A binder for 2-oxo-4-hydroxy-4-carboxy-5-ureidoimidazoline decarboxylase faced a mixed surface at this site: a largely helical patch where leucines and alanines lay among charged and polar side chains. Covering the nonpolar groups risked cutting their polar neighbours off from water.

The target sequence was: MDIKKVNSMDFGEFVDVFGNVIERCPLIAAAVWSQRPFSDLEDLKKHFFAFIDALPQSGQEGILRCHPDLAGSELRRGTLTAESQREQSGAGLTTLGADERLRLAELNAQYRARFGFPFVLAARFSDRAAVSRELARRLLCPSAQELRTALGEVKKIGSLRLADLLRADPAKL

The starting antibody Fv was: VH: QITLKESGPTLVKPTQTLTLTCTFSGFSLSNVHAWASWIRQPPGKALEWLALILSLNIKDNNPSLKSRLTVTKDTSKNQVVLTMTNMDPVDTATYYCARNRPNLYLDYWGQGTLVTVSS VL: DIQMTQSPSSLSTSVGDRVTITCRASQGISKDLAWYQQKPGKAPKLLIYEASTLQSGVASRFSGSGSGTDFTFTISSLQPEDVATYFCQQLDDLRTTFGQGTKLEIK

Computed backbone of the complex, before any changes:
Amino acid sequence: MDIKKVNSMDFGEFVDVFGNVIERCPLIAAAVWSQRPFSDLEDLKKHFFAFIDALPQSGQEGILRCHPDLAGSELRRGTLTAESQREQSGAGLTTLGADERLRLAELNAQYRARFGFPFVLAARFSDRAAVSRELARRLLCPSAQELRTALGEVKKIGSLRLADLLRADPAKL
Amino acid sequence: QITLKESGPTLVKPTQTLTLTCTFSGFSLSNVHAWASWIRQPPGKALEWLALILSLNIKDNNPSLKSRLTVTKDTSKNQVVLTMTNMDPVDTATYYCARNRPNLYLDYWGQGTLVTVSS
Amino acid sequence: DIQMTQSPSSLSTSVGDRVTITCRASQGISKDLAWYQQKPGKAPKLLIYEASTLQSGVASRFSGSGSGTDFTFTISSLQPEDVATYFCQQLDDLRTTFGQGTKLEIK
Repeated sequence: MDIKKVNSMDFGEFVDVFGNVIERCPLIAAAVWSQRPFSDLEDLKKHFFAFIDALPQSGQEGILRCHPDLAGSELRRGTLTAESQREQSGAGLTTLGADERLRLAELNAQYRARFGFPFVLAARFSDRAAVSRELARRLLCPSAQELRTALGEVKKIGSLRLADLLRADPAKL
Repeated sequence: QITLKESGPTLVKPTQTLTLTCTFSGFSLSNVHAWASWIRQPPGKALEWLALILSLNIKDNNPSLKSRLTVTKDTSKNQVVLTMTNMDPVDTATYYCARNRPNLYLDYWGQGTLVTVSS
Repeated sequence: DIQMTQSPSSLSTSVGDRVTITCRASQGISKDLAWYQQKPGKAPKLLIYEASTLQSGVASRFSGSGSGTDFTFTISSLQPEDVATYFCQQLDDLRTTFGQGTKLEIK
């Protein structure tokens, strides 16, 4: 779809289509709809990101808390959103061996305990062993730096989801 | 109920390697949130953090000393071990182990052990 | 490294007086700061974490405030058992650093 179609959507249509661009945060799409019309697809993306950037720290952490663990219980139970399921399956997280599952579970638990939100990674850039290495590395980062990094990953995921919805080249978003 | 105790030599000669052991009681180091630090305090001077160890052998050393320090955790003995190479008289200090909580504050400390480095 | 500058380095005052000690971080650390008490020959004891949260079992005359770079530790009414050295500690990263300490004495 193109930007003209996006600008013609009513509130219900827009939230239905874009409500999971930021994982399980449909209120962000609701707020972005009020900023129409959008000049192009890059402008639409910028409004999603600007909303995140304008939130106080507690709101930004709240966005992060809406995300599932990578290779967590929701993947195993099949309770992920369709977007998250495709992303984690595409990263190979459905085929982990027992030792790697245990290691990721312990790393996820430590990460949540330290930072108060789940580990977020735009998984298309990683094989499954790289997920463990990146998680262990980020566990040692300063808290303020890690918040910025995690929100950067949320934005990368959002860009990829917007590109899928609009069938646009991710590099132009 | 939770106690930590440092053990090891109290006198070390220059260039020797120091090995200190911290034994936990009343708390299991196999706990996924069992984080520990080593800290030293030269006589009359500020506390200096040396090393941190988390679960799964995840660790970090003070950058100013990093090549001299090794920290390990033995969950079967409920112990954390610090090794510091090439000791010098400036390393004379009281050495503490302490438990980190996940938000990094140090809620339980050992009583400390004074290590003197001299000929 | 985040440096912690503590003031004053020593303080002598009377029982019942209000005591104020400050710490300044070389960069913003939000509220990731702790205060410790160390009596002669003893290990440090945690008093305050997250800048203002009192550790369980610590007397209510102790308090902390501040965020960002400037932090204050207060004893509302000094008691004889409060003679000690007091340290701040930044907790923003795992490579934690401590203030140089404030030695508190009674006149």

Every structure and effect on binding described here came from computation rather than experiment. Binder residues are labelled heavy or light and numbered sequentially along each chain. Each trial altered the template, meaning the best design up to that point.

In the first trial, the heavy Trp35→Phe variant was predicted to lose much of its affinity. The tryptophan, in CDR-H1, had hydrogen-bonded to target Gln110 and rested against both that residue and Arg114. Phenylalanine gave no reliable pose, but its smaller ring and lack of a hydrogen-bond donor offered a plausible explanation.

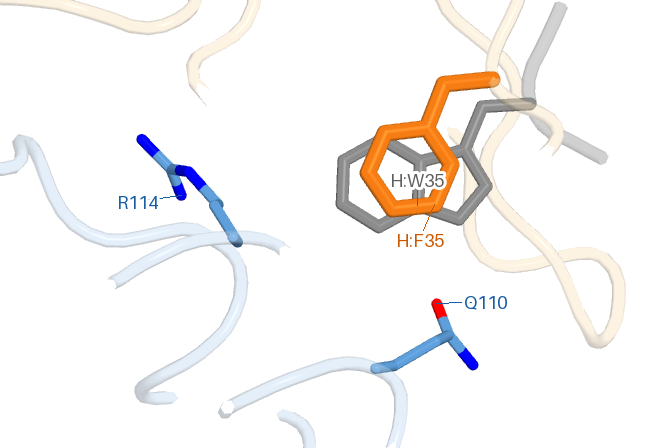
Heavy Trp35→Phe beside target Gln110 and Arg114, with the old side chain gray, the new one orange and target residues blue. Dashes in these pictures mark polar contacts in a single prediction; a bond that most other predictions lack is treated as absent in the text.

With heavy Pro102→Met, in CDR-H3, engagement with the target likely faded sharply. Proline had sat against target Ala113, whereas the variant could not be placed with confidence. A long, flexible side chain may have been a poor substitute for a ring that restrained the loop.

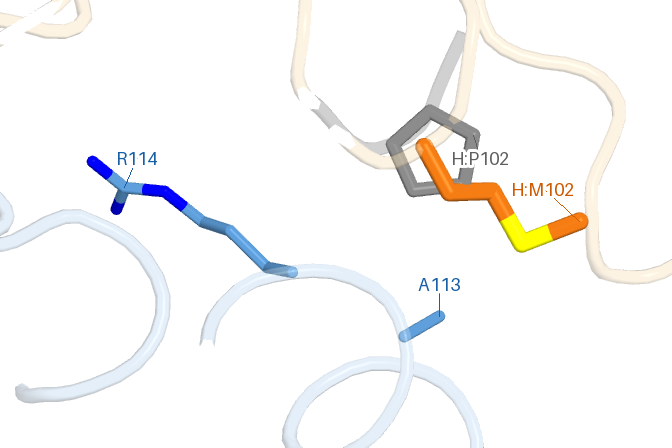
Heavy Pro102→Met beside target Ala113 and Arg114.

When the binder acquired heavy Pro102→Leu, the modelled complex was far less stable. Again no dependable pose emerged, suggesting that nonpolar character alone was not enough opposite target Ala113.

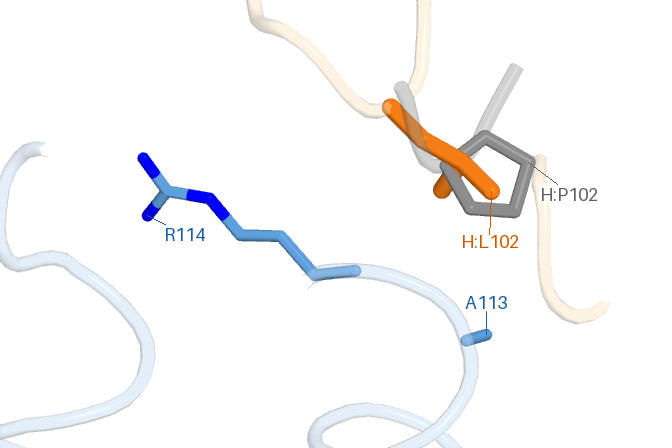
Heavy Pro102→Leu beside target Ala113 and Arg114.

For heavy His33→Ala with heavy Lys59→Ile, predicted binding was about level with the template, which was kept. Alanine gave up the histidine's contact with target Ala109, but heavy Val32 picked that residue up, and heavy Ser55 settled against target Gln110, perhaps compensating. Heavy position 59, in CDR-H2, only grazed target Leu140 with either side chain.

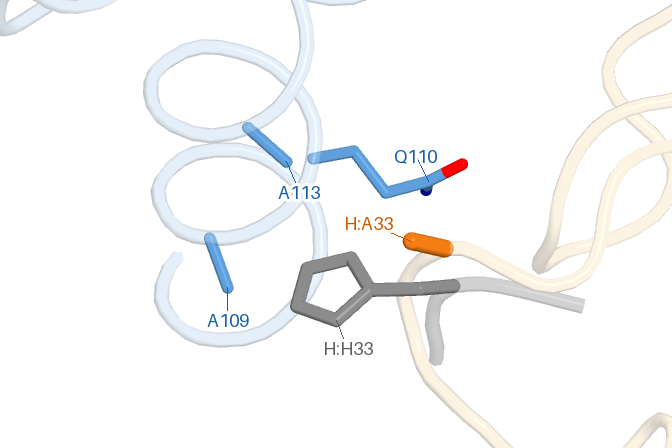
Heavy His33→Ala beside target Ala109, Gln110 and Ala113.

The binder bearing heavy Asn103→Arg far outperformed the template in the predictions and replaced it. The asparagine, in CDR-H3, had made no consistent contact, while arginine brushed target Ala113, Arg114, Phe115 and Gly116. Its reach may have helped cover the end of this helix, though such faint contacts did not explain so large a gain.

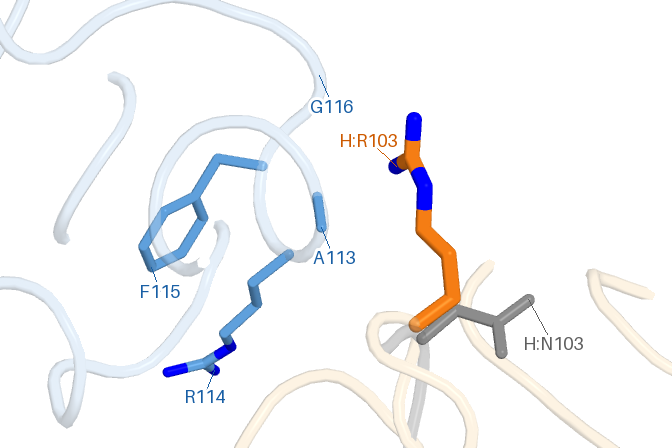
Heavy Asn103→Arg beside target Ala113, Arg114, Phe115 and Gly116.

The variant combining heavy His33→Val and light Asp92→Ala gained predicted affinity, and both swaps were carried forward. Valine lay against target Gln110 and Ala113 instead of Ala109, and heavy Trp35 also reached Ala113, although heavy Ser55 lost a hydrogen bond to Gln110. In CDR-L3, alanine kept the backbone-to-backbone hydrogen bond with target Ser143 but dropped those to Arg114 and Ala144. Closer nonpolar packing may have outweighed the lost bonds, but neither swap could be credited alone.

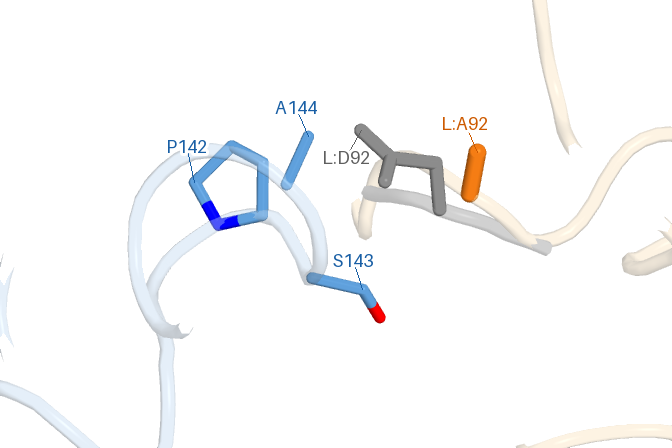
Light Asp92→Ala beside target Pro142, Ser143 and Ala144.

With light Asp32→Gly and light Leu94→Asp, engagement likely weakened greatly. Glycine, in CDR-L1, lost only a marginal contact with target Ser143. The new aspartate in CDR-L3 formed a salt bridge with target Arg114, but the leucine's packing against Arg114 and Leu140 disappeared. The ion pair may not have repaid the cost of stripping water from a charge, and glycine may also have loosened its loop.

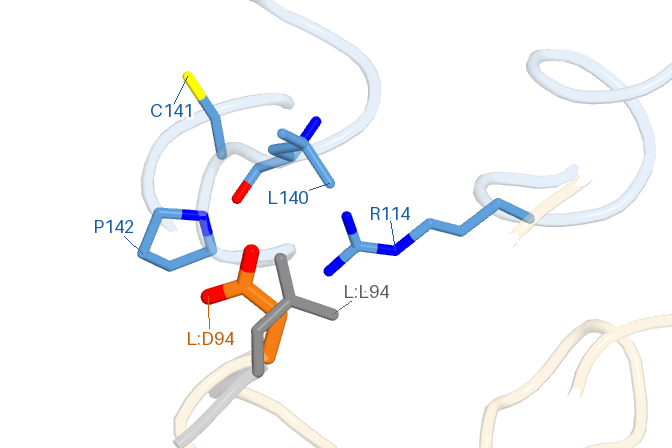
Light Leu94→Asp beside target Arg114, Leu140, Cys141 and Pro142.

Given light Ser30→Tyr, the complex was computed to be about as stable as before, so the template stayed. Serine, in CDR-L1, had scarcely reached target Gln57, while tyrosine leaned against it. That fuller contact brought no evident benefit.

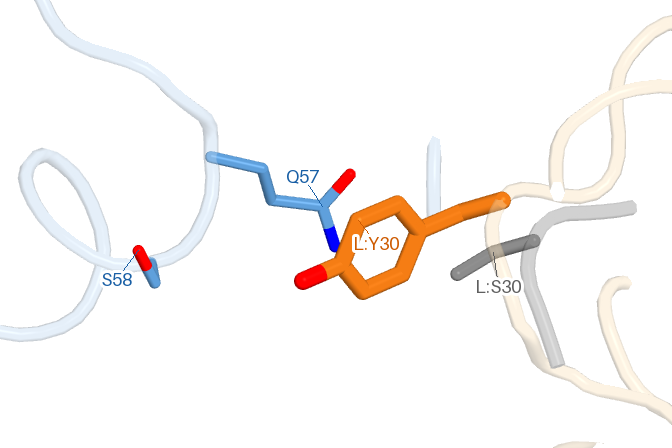
Light Ser30→Tyr beside target Gln57 and Ser58.

The trial of heavy Val32→Arg with heavy Ser55→Glu returned a large loss in predicted binding. Arginine replaced valine's packing against target Glu106 with a salt bridge, hydrogen-bonded to the backbone of Ala105 and touched Ala109. However, the new glutamate put its own negative charge near Glu106 and, though resting against target Gln110, lacked the serine's backbone hydrogen bond to it. Repulsion may have overwhelmed the new attractions, but the swaps were not tested separately.

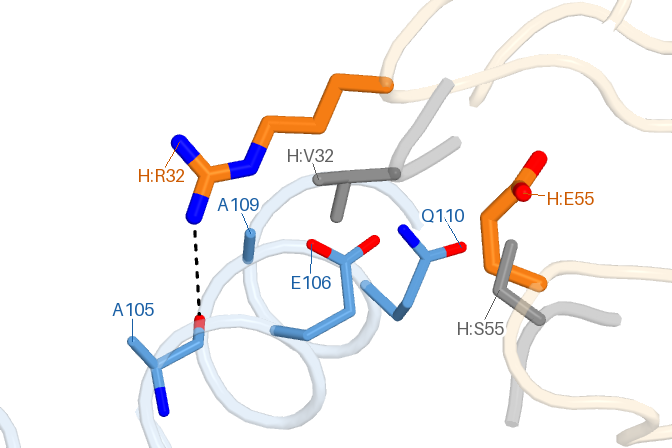
Heavy Val32→Arg and heavy Ser55→Glu beside target Ala105, Glu106, Ala109 and Gln110.

The binder carrying light Leu94→Pro was predicted to outperform the template and took its place. Proline preserved the contacts with target Arg114 and Leu140 and added Cys141, while heavy Ser55 gained packing against target Gln110. The compact ring probably suited this nonpolar spot and may have steadied CDR-L3.

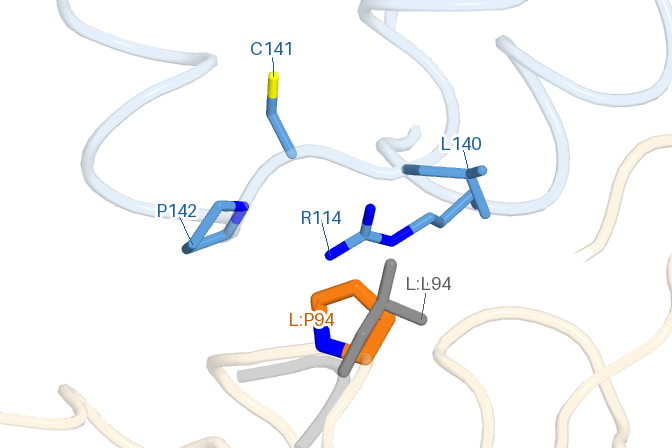
Light Leu94→Pro beside target Arg114, Leu140, Cys141 and Pro142.

The heavy Pro102→Ile variant lost predicted affinity. Isoleucine still met target Ala113, and hydrogen bonds even appeared from light Ser30 to target Gln57 and from the light Ala92 backbone to target Arg114, so the contacts did not explain the decline. Taken with methionine and leucine, it suggested that proline's small size or backbone restraint mattered.

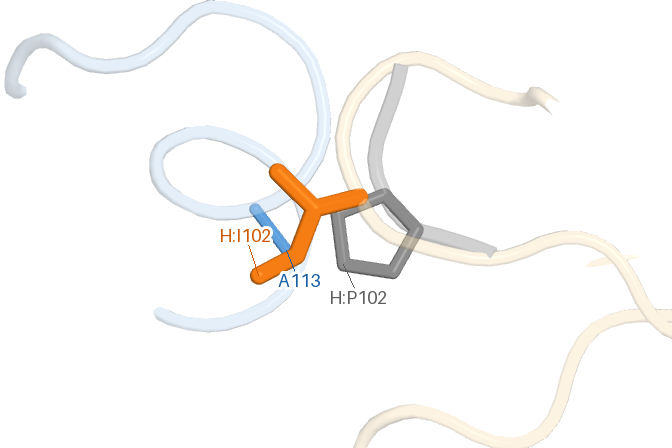
Heavy Pro102→Ile beside target Ala113.

With heavy Ile58→Lys and heavy Leu104→Gln, engagement likely fell steeply. In the template, the CDR-H2 isoleucine covered target Ala136, Leu139 and Leu140, and the CDR-H3 leucine lay against target Arg114. The variant had no trustworthy pose. Both swaps put polar groups where hydrocarbon had packed, and either could have been responsible.

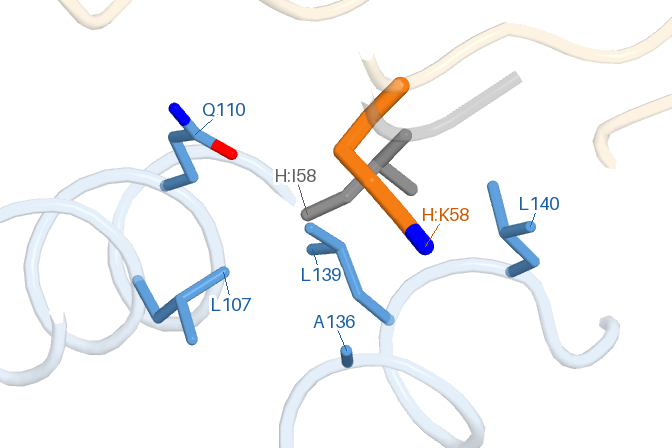
Heavy Ile58→Lys beside target Leu107, Gln110, Ala136, Leu139 and Leu140.

Once the binder took on heavy Leu54→Tyr and heavy Ile58→Arg, the complex was expected to be much less stable. Both original CDR-H2 residues had touched target Leu139, and the variant's placement was uncertain. That nonpolar patch may have tolerated neither extra bulk nor charge, although the two effects could not be separated.

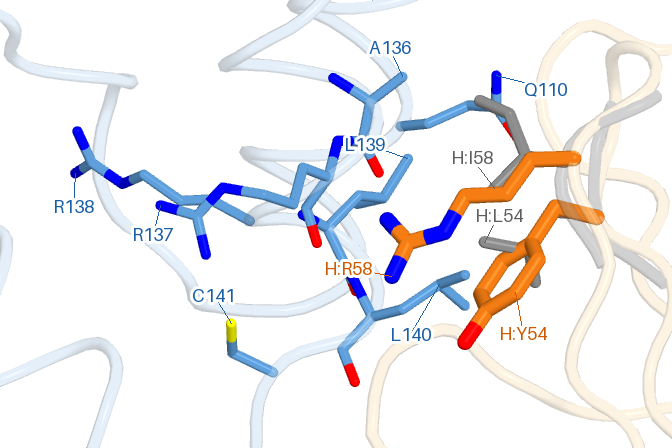
Heavy Leu54→Tyr and heavy Ile58→Arg, laid onto the template's pose, beside target Gln110 and Ala136 through Cys141.

For heavy Trp35→Leu, computed binding fell far below the template's. Leucine touched target Leu140 in place of Gln110, Ala113 and Arg114, and the binder shifted. Heavy Val32 met target Arg103 and Leu107, and heavy Val33 traded target Ala113 for Glu106. Heavy Leu54 left target Leu139, while heavy Ser55 lost its backbone hydrogen bond to target Gln110. Together with the phenylalanine trial, this suggested that tryptophan anchored the pose.

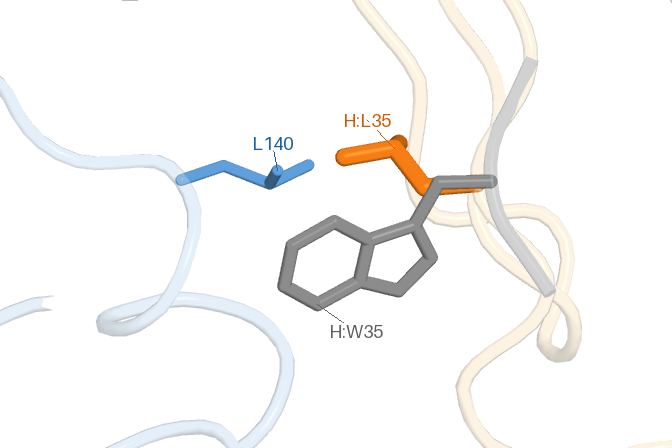
Heavy Trp35→Leu beside target Leu140, with the template laid onto the new pose.

The best design overall carried heavy His33→Val, heavy Asn103→Arg, light Asp92→Ala and light Leu94→Pro. Its interface was modelled with confidence, and its predicted binding far exceeded that of the start.

Its sequence was: VH: QITLKESGPTLVKPTQTLTLTCTFSGFSLSNVVAWASWIRQPPGKALEWLALILSLNIKDNNPSLKSRLTVTKDTSKNQVVLTMTNMDPVDTATYYCARNRPRLYLDYWGQGTLVTVSS VL: DIQMTQSPSSLSTSVGDRVTITCRASQGISKDLAWYQQKPGKAPKLLIYEASTLQSGVASRFSGSGSGTDFTFTISSLQPEDVATYFCQQLADPRTTFGQGTKLEIK

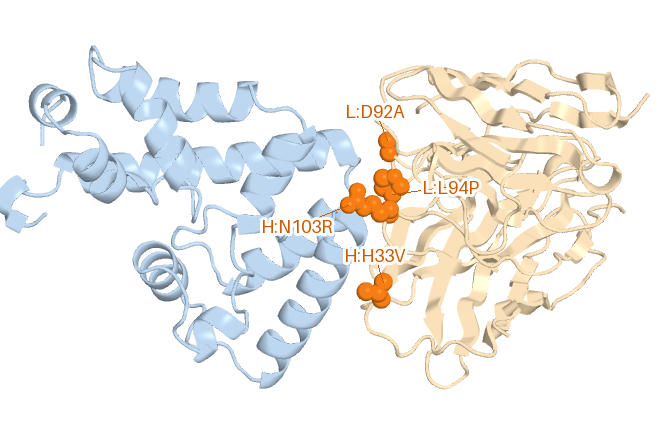
The whole final complex, with the target pale blue, the binder pale orange and side chains that differ from the start as orange spheres.

The predictions favored a binder built around tryptophan at heavy 35, hydrogen-bonded to target Gln110, and proline at heavy 102, against target Ala113. They preferred arginine at heavy 103, which in the final model shared a backbone hydrogen bond with Ala113 despite lying near the like-charged target Arg65. Proline suited light 94, beside target Arg114, Leu140 and Cys141, while valine at heavy 33 and alanine at light 92 were favored as a pair. Paired swaps also argued, less directly, for keeping aliphatic side chains at heavy 54, 58 and 104, and for avoiding charge against target Leu139 and Leu140 or an acid near Glu106. New salt bridges did not rescue variants that gave up established packing.